Client: What surface does the binder cover on this bacterial metal-sulfur cluster assembly factor?

Consultant: A patch of helices, a strand and loops, mixing charged and hydrophobic side chains. All structures and binding outcomes here are computed, with no experiment behind them.

Client: The target is: MVDKEKVITALRDVYDPEIGVNVVDLGLIKELKIDNDNVTVDMVLTIPGCPLREYMISQVRETVESVEGVKSVTVNLLDDVWSW

The starting nanobody, numbered sequentially along its chain, is: QVQLVESGGGLVQAGGSLRLACIASGRTSGITVMAWFRQAPGKEREFVAAIWRREGVTYYGESVKGRFTISRDNAKNTVYLQMNRLKPEDTAVYFCAAKEVILTDDGVPEVIIFWGQGTQVTVSS

Co-folded model of the target and the binder:
């Protein structure tokens, strides 16, 4: 069974290259859904049109895939603008 | 559960300096970032500066970059805003903010924002 806390902990090792802060503490992770072995991550980026958007998506996906019990990962990039 | 208390505001002439402090108390272990915002009369609240606990990274709004410095004392749950070369345009109520990211039972990471009461900074020409 996939553990939500382990997924969040793992995501704290993924860093936004623009700011240098992990994606969880920046508030970029908007929703985390676990359905059996399938994990869906809804997130935003700090900058719309960021040239590193595909890198960020792949880092999130790979990191969550490495968590015990995870079989598939879907990363959805939301239209919402990150703000302070 | 988290209370923020600002201090250090006041009246200063253009070109002067002020140092604001914000002390966090209560259940503070979950705070990931502390920040300063400001709001001038008739304007929207504007981001000023932030400092993240884990990484120590600082981030500044464009209008204050190079003039303001945010720093922290994590042992005291306190952040400071050193404001140099103040301009009349910096006149505003300055608010301390703290954010915590929690994971709800539904698996939704939720950002909880705590606000201080604000401290007035007035820069005269």
């Amino acid at each position: 069974m996939v553990d939500k806390e382990k997924v969040i902990t793992a995501l704290r090792d993924v860093y936004d290259p623009e700011i240098g802060v992990n994606v969880v503490d920046l508030g970029l992770i908007k929703e985390l859904k676990i359905d059996n072995d399938n994990v869906t991550v809804d997130m935003v980026l700090t900058i719309p049109g960021c040239p590193l958007r595909e890198y960020m998506i792949s880092q999130v996906r790979e990191t969550v895939e490495s968590v015990e019990g995870v079989k598939s990962v879907t990363v959805n990039l939301l239209d919402d603008v990150w703000s302070w | 559960q988290v209370q923020l208390v600002e201090s250090g505001g006041g009246l200063v002439q253009a070109g002067g300096s002020l140092r604001l402090a914000c002390i966090a108390s209560g259940r503070t272990s979950g705070i990931t970032v502390m920040a300063w915002f400001r709001q001038a009369p008739g304007k929207e609240r504007e981001f000023v500066a932030a400092i993240w606990r884990r990484e120590g990274v600082t981030y500044y709004g464009e209008s204050v970059k190079g003039r303001f410095t945010i720093s922290r004392d994590n042992a005291k749950n306190t952040v400071y805003l050193q404001m140099n070369r103040l301009k009349p345009e910096d006149t505003a109520v300055y608010f301390c903010a703290a954010k915590e990211v929690i994971l709800t039972d539904d698996g939704v990471p939720e950002v909880i924002i705590f606000w201080g009461q604000g401290t007035q900074v007035t820069v005269s020409s």

Consider the nanobody's threonine 32 to isoleucine, in CDR1. Does it raise, lower, or preserve binding?

Consultant: It preserves predicted binding. Neither version settles into a reliable position on the target, so we keep the start as the best design so far.

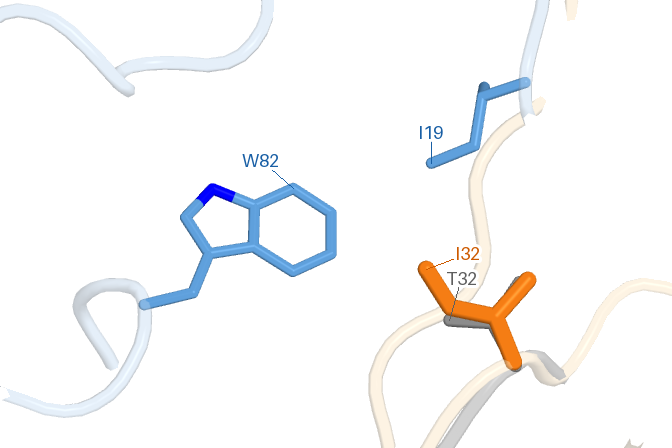
Threonine 32 to isoleucine with target Ile19 and Trp82, the old binder laid onto the new pose, showing the old side chain gray, the new orange and the target blue. The close-ups each come from a single predicted structure, whose polar contacts are dashed; a bond that most other predictions lack is treated as absent in the text.

Client: Tell me whether glutamate 55 to histidine, in CDR2, affects binding.

Consultant: It seems to: predicted binding weakens. A negative charge goes, but with both poses uncertain, contacts can't explain the result.

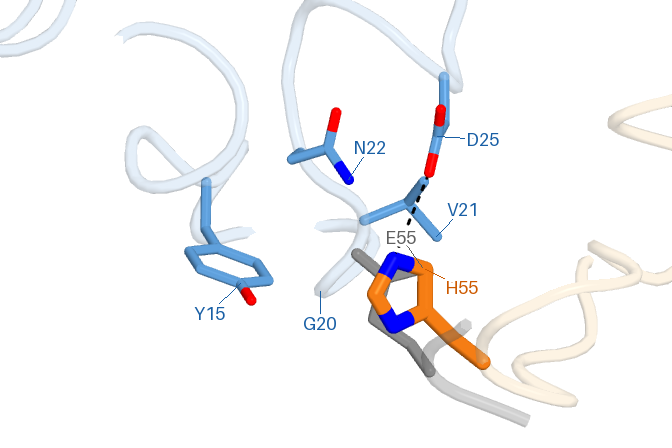
Glutamate 55 to histidine, with target Tyr15, Asn22 and Asp25.

Client: Would tryptophan 52 to tyrosine, also in CDR2, count as affinity-maturing?

Consultant: No, it erodes predicted affinity. The smaller ring offers less surface, though there is still no trustworthy pose to explain the loss.

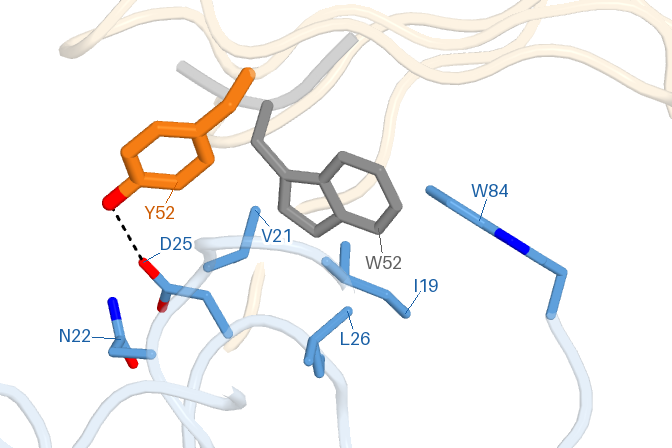
Tryptophan 52 to tyrosine, with target Ile19, Leu26 and Trp84.

Client: Consider proline 109 to leucine, in CDR3. Does binding rise, fall or hold?

Consultant: It rises greatly in the prediction, and a well-defined pose appears. The binder's Leu109 nestles against target Ile8, Ile29, Lys30 and Glu31, and hydrogen-bonds backbone to backbone with Lys30. Leucine supplies a hydrophobic side chain and the backbone NH that proline lacks, and both plausibly help. This becomes the best design so far.

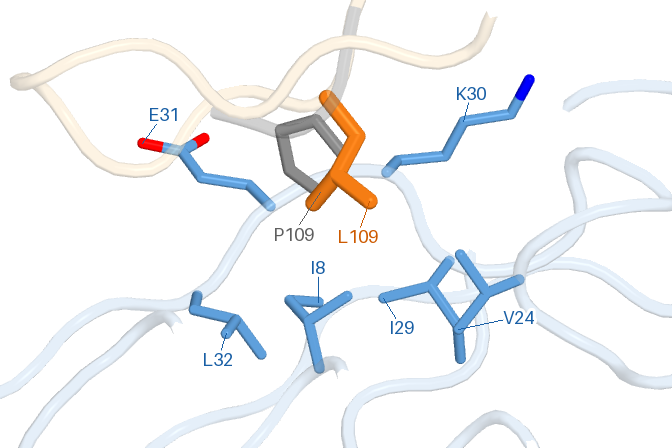
Proline 109 to leucine, with target Ile8, Ile29 and Lys30.

Client: Tell me whether isoleucine 102 to valine with valine 108 to lysine, both in CDR3, affects binding.

Consultant: It seems to: predicted binding improves, and both carry forward. Binder position 102 makes no lasting contact either way, while 108 rests against target Glu31 before and after. Lysine may suit that acidic neighbor, but no salt bridge appears, and neither substitution can take sole credit.

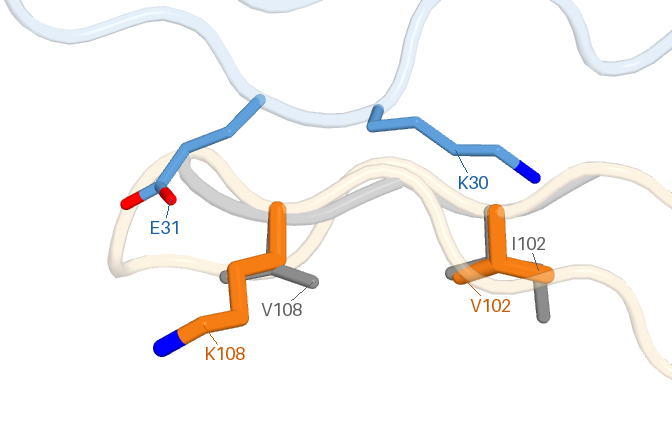
Valine 108 to lysine and isoleucine 102 to valine, with target Lys30 and Glu31.

Client: Would threonine 32 to valine with valine 33 to serine, in CDR1, mature affinity?

Consultant: Yes, predicted affinity improves, and both join the best design so far. The binder's Val32 keeps threonine's contact with target Asp25, and Ser33 stays against target Trp84 while adding a hydrogen bond to it. Binder Trp52 gains contact with Asp25 and a bond to its backbone, and binder Val57 reaches target Ile19. Together, the pair may help CDR2 seat itself.

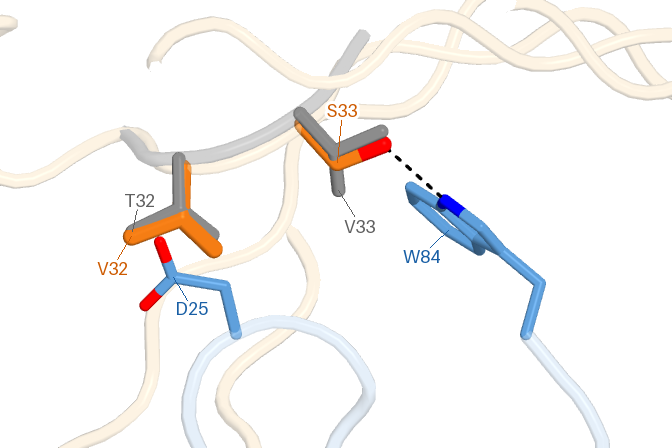
Valine 33 to serine and threonine 32 to valine, with target Asp25 and Trp84.

Client: Consider alanine 35 to valine, in CDR1, with valine 101 to alanine, in CDR3. What happens to binding?

Consultant: It is predicted to fall. Binder position 101 only grazes the target either way. Val35 loses alanine's contact with target Trp84, and binder Ser33 and Ala50 lose theirs, although Tyr59 gains one. Extra bulk may displace that tryptophan, but this step doesn't separate the substitutions.

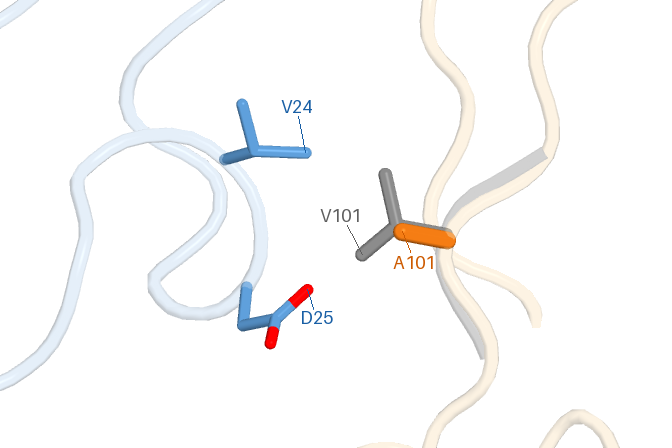
Valine 101 to alanine, with target Val24 and Asp25.

Client: Tell me whether arginine 54 to tryptophan, in CDR2, with valine 101 to glutamate affects binding.

Consultant: It seems to: modelled binding weakens. Binder position 54 gives up its salt bridge with target Asp13 and merely brushes Asp25. The binder's Glu101 bonds to the backbone of target Gly27 but brings negative charge beside Asp25. Both substitutions look ill-suited to an acidic surface.

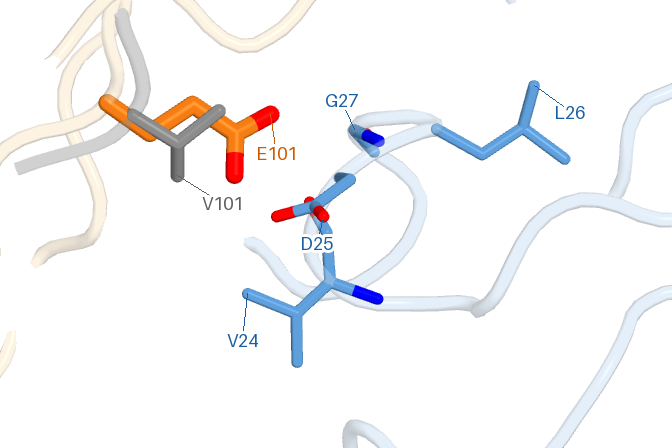
Valine 101 to glutamate, with target Asp25 and Gly27.

Client: Would tyrosine 59 to phenylalanine, in CDR2, be affinity-maturing?

Consultant: No, predicted affinity stays flat, so tyrosine remains. The ring still meets target Trp82 but leaves Ile19, suggesting the hydroxyl is dispensable.

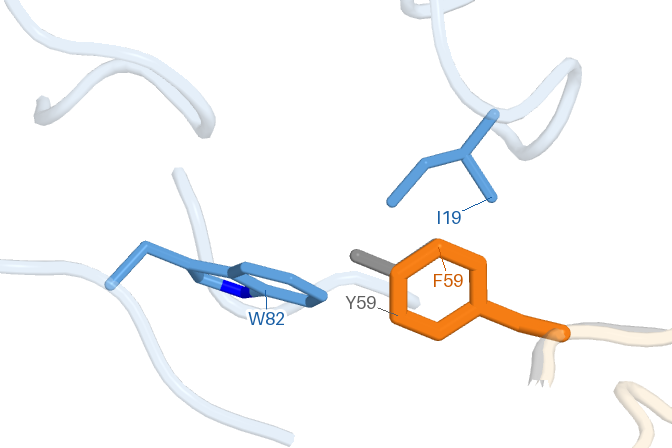
Tyrosine 59 to phenylalanine, with target Ile19 and Trp82.

Client: Consider valine 101 to isoleucine. Does it raise, lower, or preserve binding?

Consultant: It preserves computed binding, and valine stays. The longer side chain sits more fully against target Asp25, while binder Lys99 loses its hydrogen bonds to the backbone of target Asp25 and Leu26. These changes may offset each other.

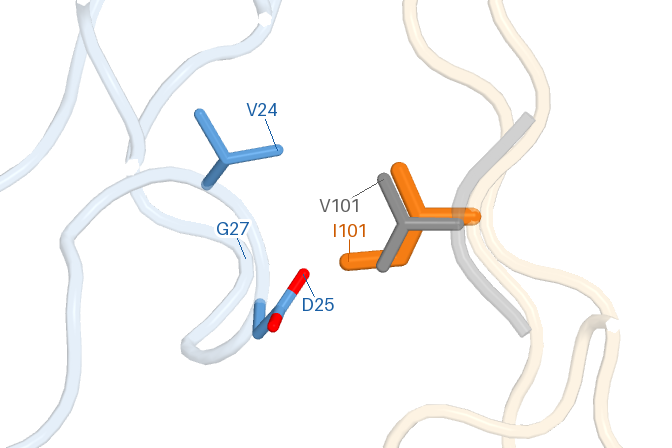
Valine 101 to isoleucine, with target Val24 and Asp25.

Client: Tell me whether tyrosine 59 to aspartate with leucine 103 to isoleucine, in CDR3, affects binding.

Consultant: It seems to: predicted binding drops. The binder's Asp59 leaves target Ile19 and Trp82, and Ile103 keeps target Lys4 and Ile8 but loses Glu5. Binder Trp52 also lets go of target Ile19 and Asp25. A small charged group probably replaces a ring poorly here, though either substitution could contribute.

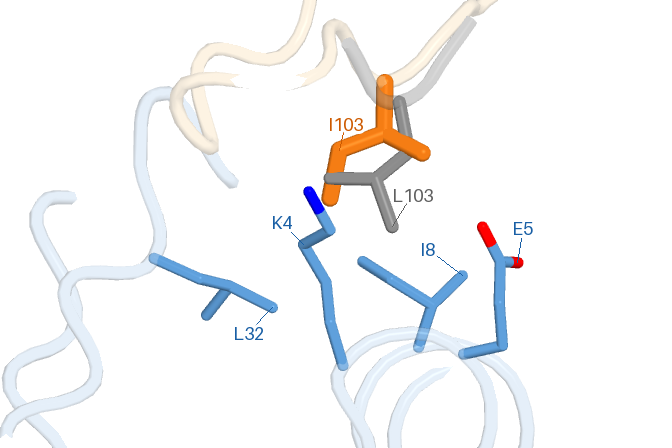
Leucine 103 to isoleucine, with target Lys4, Glu5 and Ile8.

Client: Would leucine 109 to alanine with isoleucine 113 to valine, in CDR3, mature affinity?

Consultant: No, expected affinity erodes. The binder's Val113 still touches target Trp84. Ala109 keeps the backbone bond to target Lys30 but falls short of Ile8 and Ile29, a likely cost. Binder Arg54 also ends up near the like-charged target Arg12.

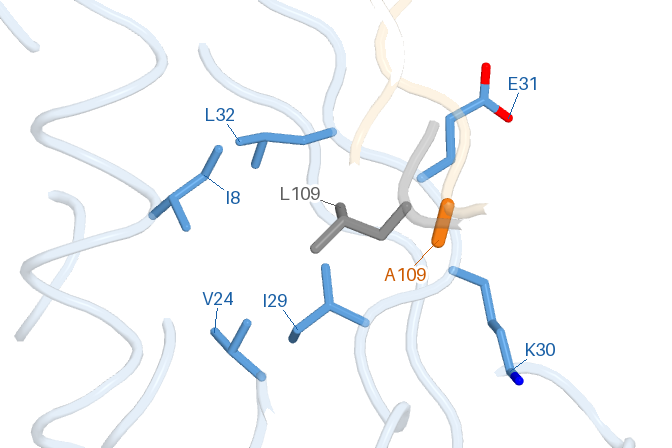
Leucine 109 to alanine, with target Ile8, Ile29 and Lys30.

Client: Consider valine 32 to asparagine with glutamate 55 to methionine. Which way does binding go?

Consultant: Down, in the prediction. The binder's Asn32 bonds to the backbone of target Asp25. But Met55 only skims target Tyr15, whereas glutamate lies against Tyr15 and Val21 and hydrogen-bonds with Asn22. Binder Arg54 loses its bridge to target Asp13 too. Those losses may outweigh relieving glutamate's repulsion with Asp25.

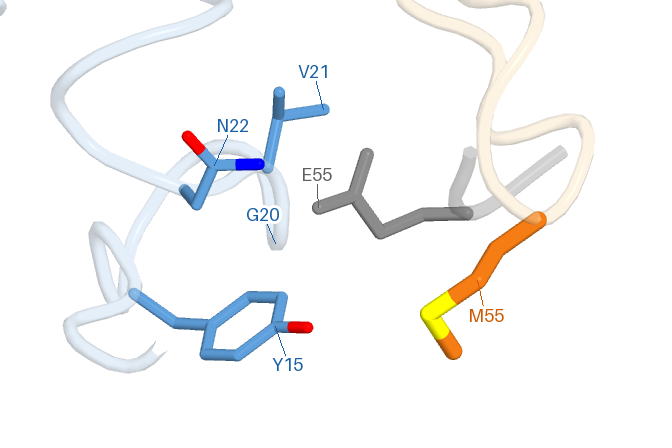
Glutamate 55 to methionine, with target Tyr15, Val21 and Asn22.

Client: Tell me whether aspartate 105 to alanine with aspartate 106 to glycine, in CDR3, affects binding.

Consultant: It doesn't appear to in the prediction, so both aspartates stay. Binder position 105 bonds to target Lys4 through its backbone, which alanine can do too, and 106 remains only lightly in contact.

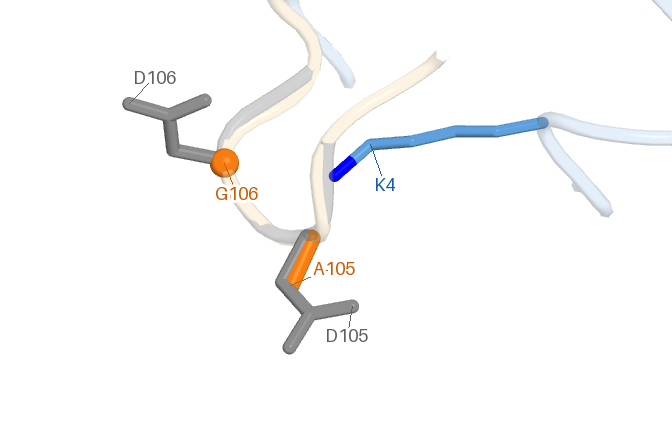
Aspartate 106 to glycine and aspartate 105 to alanine, with target Lys4.

Client: Would serine 33 to proline with valine 111 to glutamate, in CDR3, be affinity-maturing?

Consultant: No, predicted affinity falls sharply. The binder's Glu111 gains a salt bridge with target Lys30, where valine only grazes Gly27, but Pro33 loses serine's hydrogen bond to target Trp84. CDR2 contacts shift as well: Arg54 swaps target Asp13 for Asp25, Trp52 leaves target Ile19, and Glu55 leaves target Tyr15. Proline may distort the loops, though it isn't tried alone.

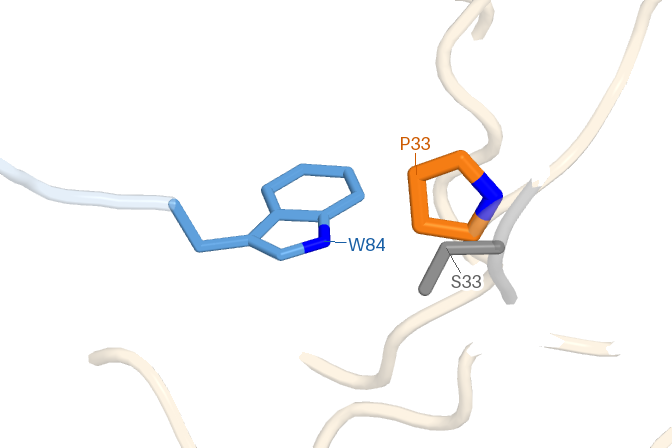
Serine 33 to proline, with target Trp84.

Client: Consider tyrosine 59 to threonine with lysine 99 to leucine, in CDR3. Does binding rise, fall or hold?

Consultant: Modelled binding falls steeply. The binder's Thr59 loses target Trp82 and scarcely reaches Ile19. Leu99 stays against target Trp84, but its side chain cannot bond to the backbone of Asp25 and Leu26. Binder Ser33 also loses its bond to Trp84. The losses probably compound, since Lys99's bonds vanish without net cost in the Ile101 variant.

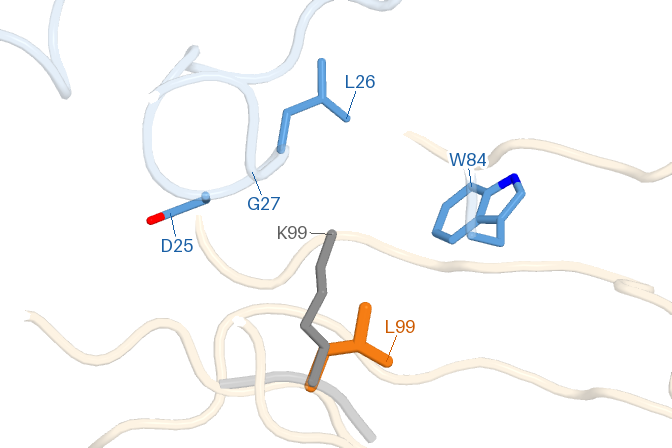
Lysine 99 to leucine, with target Asp25, Leu26 and Trp84.

Client: Tell me whether leucine 109 to aspartate affects binding.

Consultant: It seems to: predicted binding weakens. The binder's Asp109 keeps the backbone bond to target Lys30 and adds a salt bridge, yet abandons Ile8 and Ile29. Binder Lys99 loses its bonds to the target backbone too. As with alanine, hydrophobic contact seems to be what is missing.

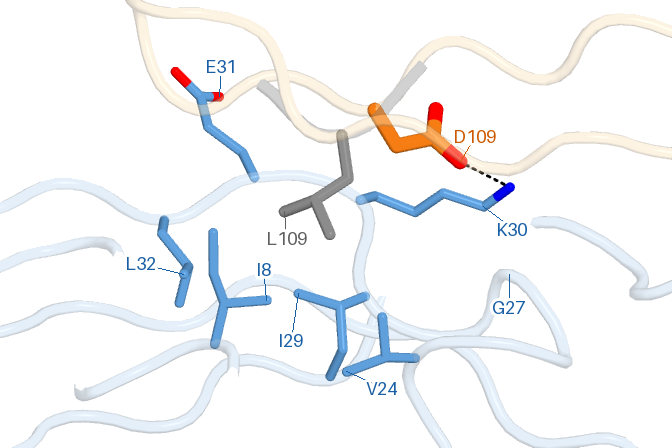
Leucine 109 to aspartate, with target Ile8, Ile29 and Lys30.

Client: Which design comes out best overall?

Consultant: The one from step six, predicted to bind far better than the start. It carries Val32, Ser33, Val102, Lys108 and Leu109: QVQLVESGGGLVQAGGSLRLACIASGRTSGIVSMAWFRQAPGKEREFVAAIWRREGVTYYGESVKGRFTISRDNAKNTVYLQMNRLKPEDTAVYFCAAKEVVLTDDGKLEVIIFWGQGTQVTVSS

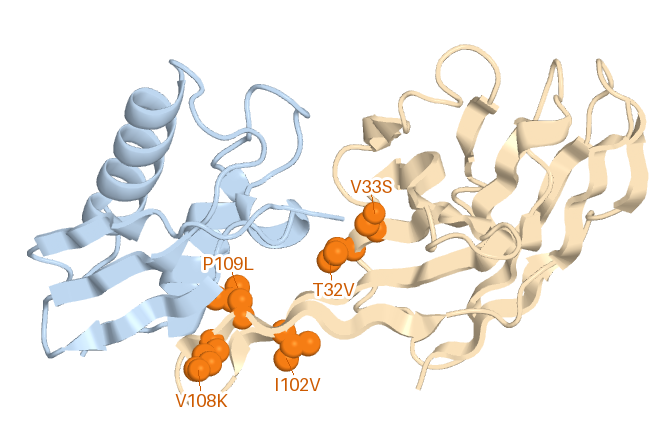
The final complex, target pale blue and binder pale orange, with side chains that differ from the start as orange spheres.

Client: So what does this target want from a binder?

Consultant: Most clearly, the predictions favor leucine at binder position 109, covering target Ile8 and Ile29 while its backbone pairs with Lys30. Nearby, binder Leu103 lies against the target's first helix.

Around target Trp84, they favor small binder residues, Ser33 and Ala35, alongside Phe37, Phe47, Lys99 and Ile113. In CDR2, they favor tryptophan at 52 against target Ile19 and Leu26, an aromatic ring at 59 against Trp82, arginine at 54 for Asp13, and glutamate at 55 for Asn22. Much of this rests on paired substitutions, so it is less certain.

Binder positions 105 and 106 look tolerant. The predictions argue against proline or aspartate at 109 and, more tentatively, against proline at 33, bulk at 35, acid at 101 and losing the ring at 59. A new salt bridge is not expected to repay lost hydrophobic contact here.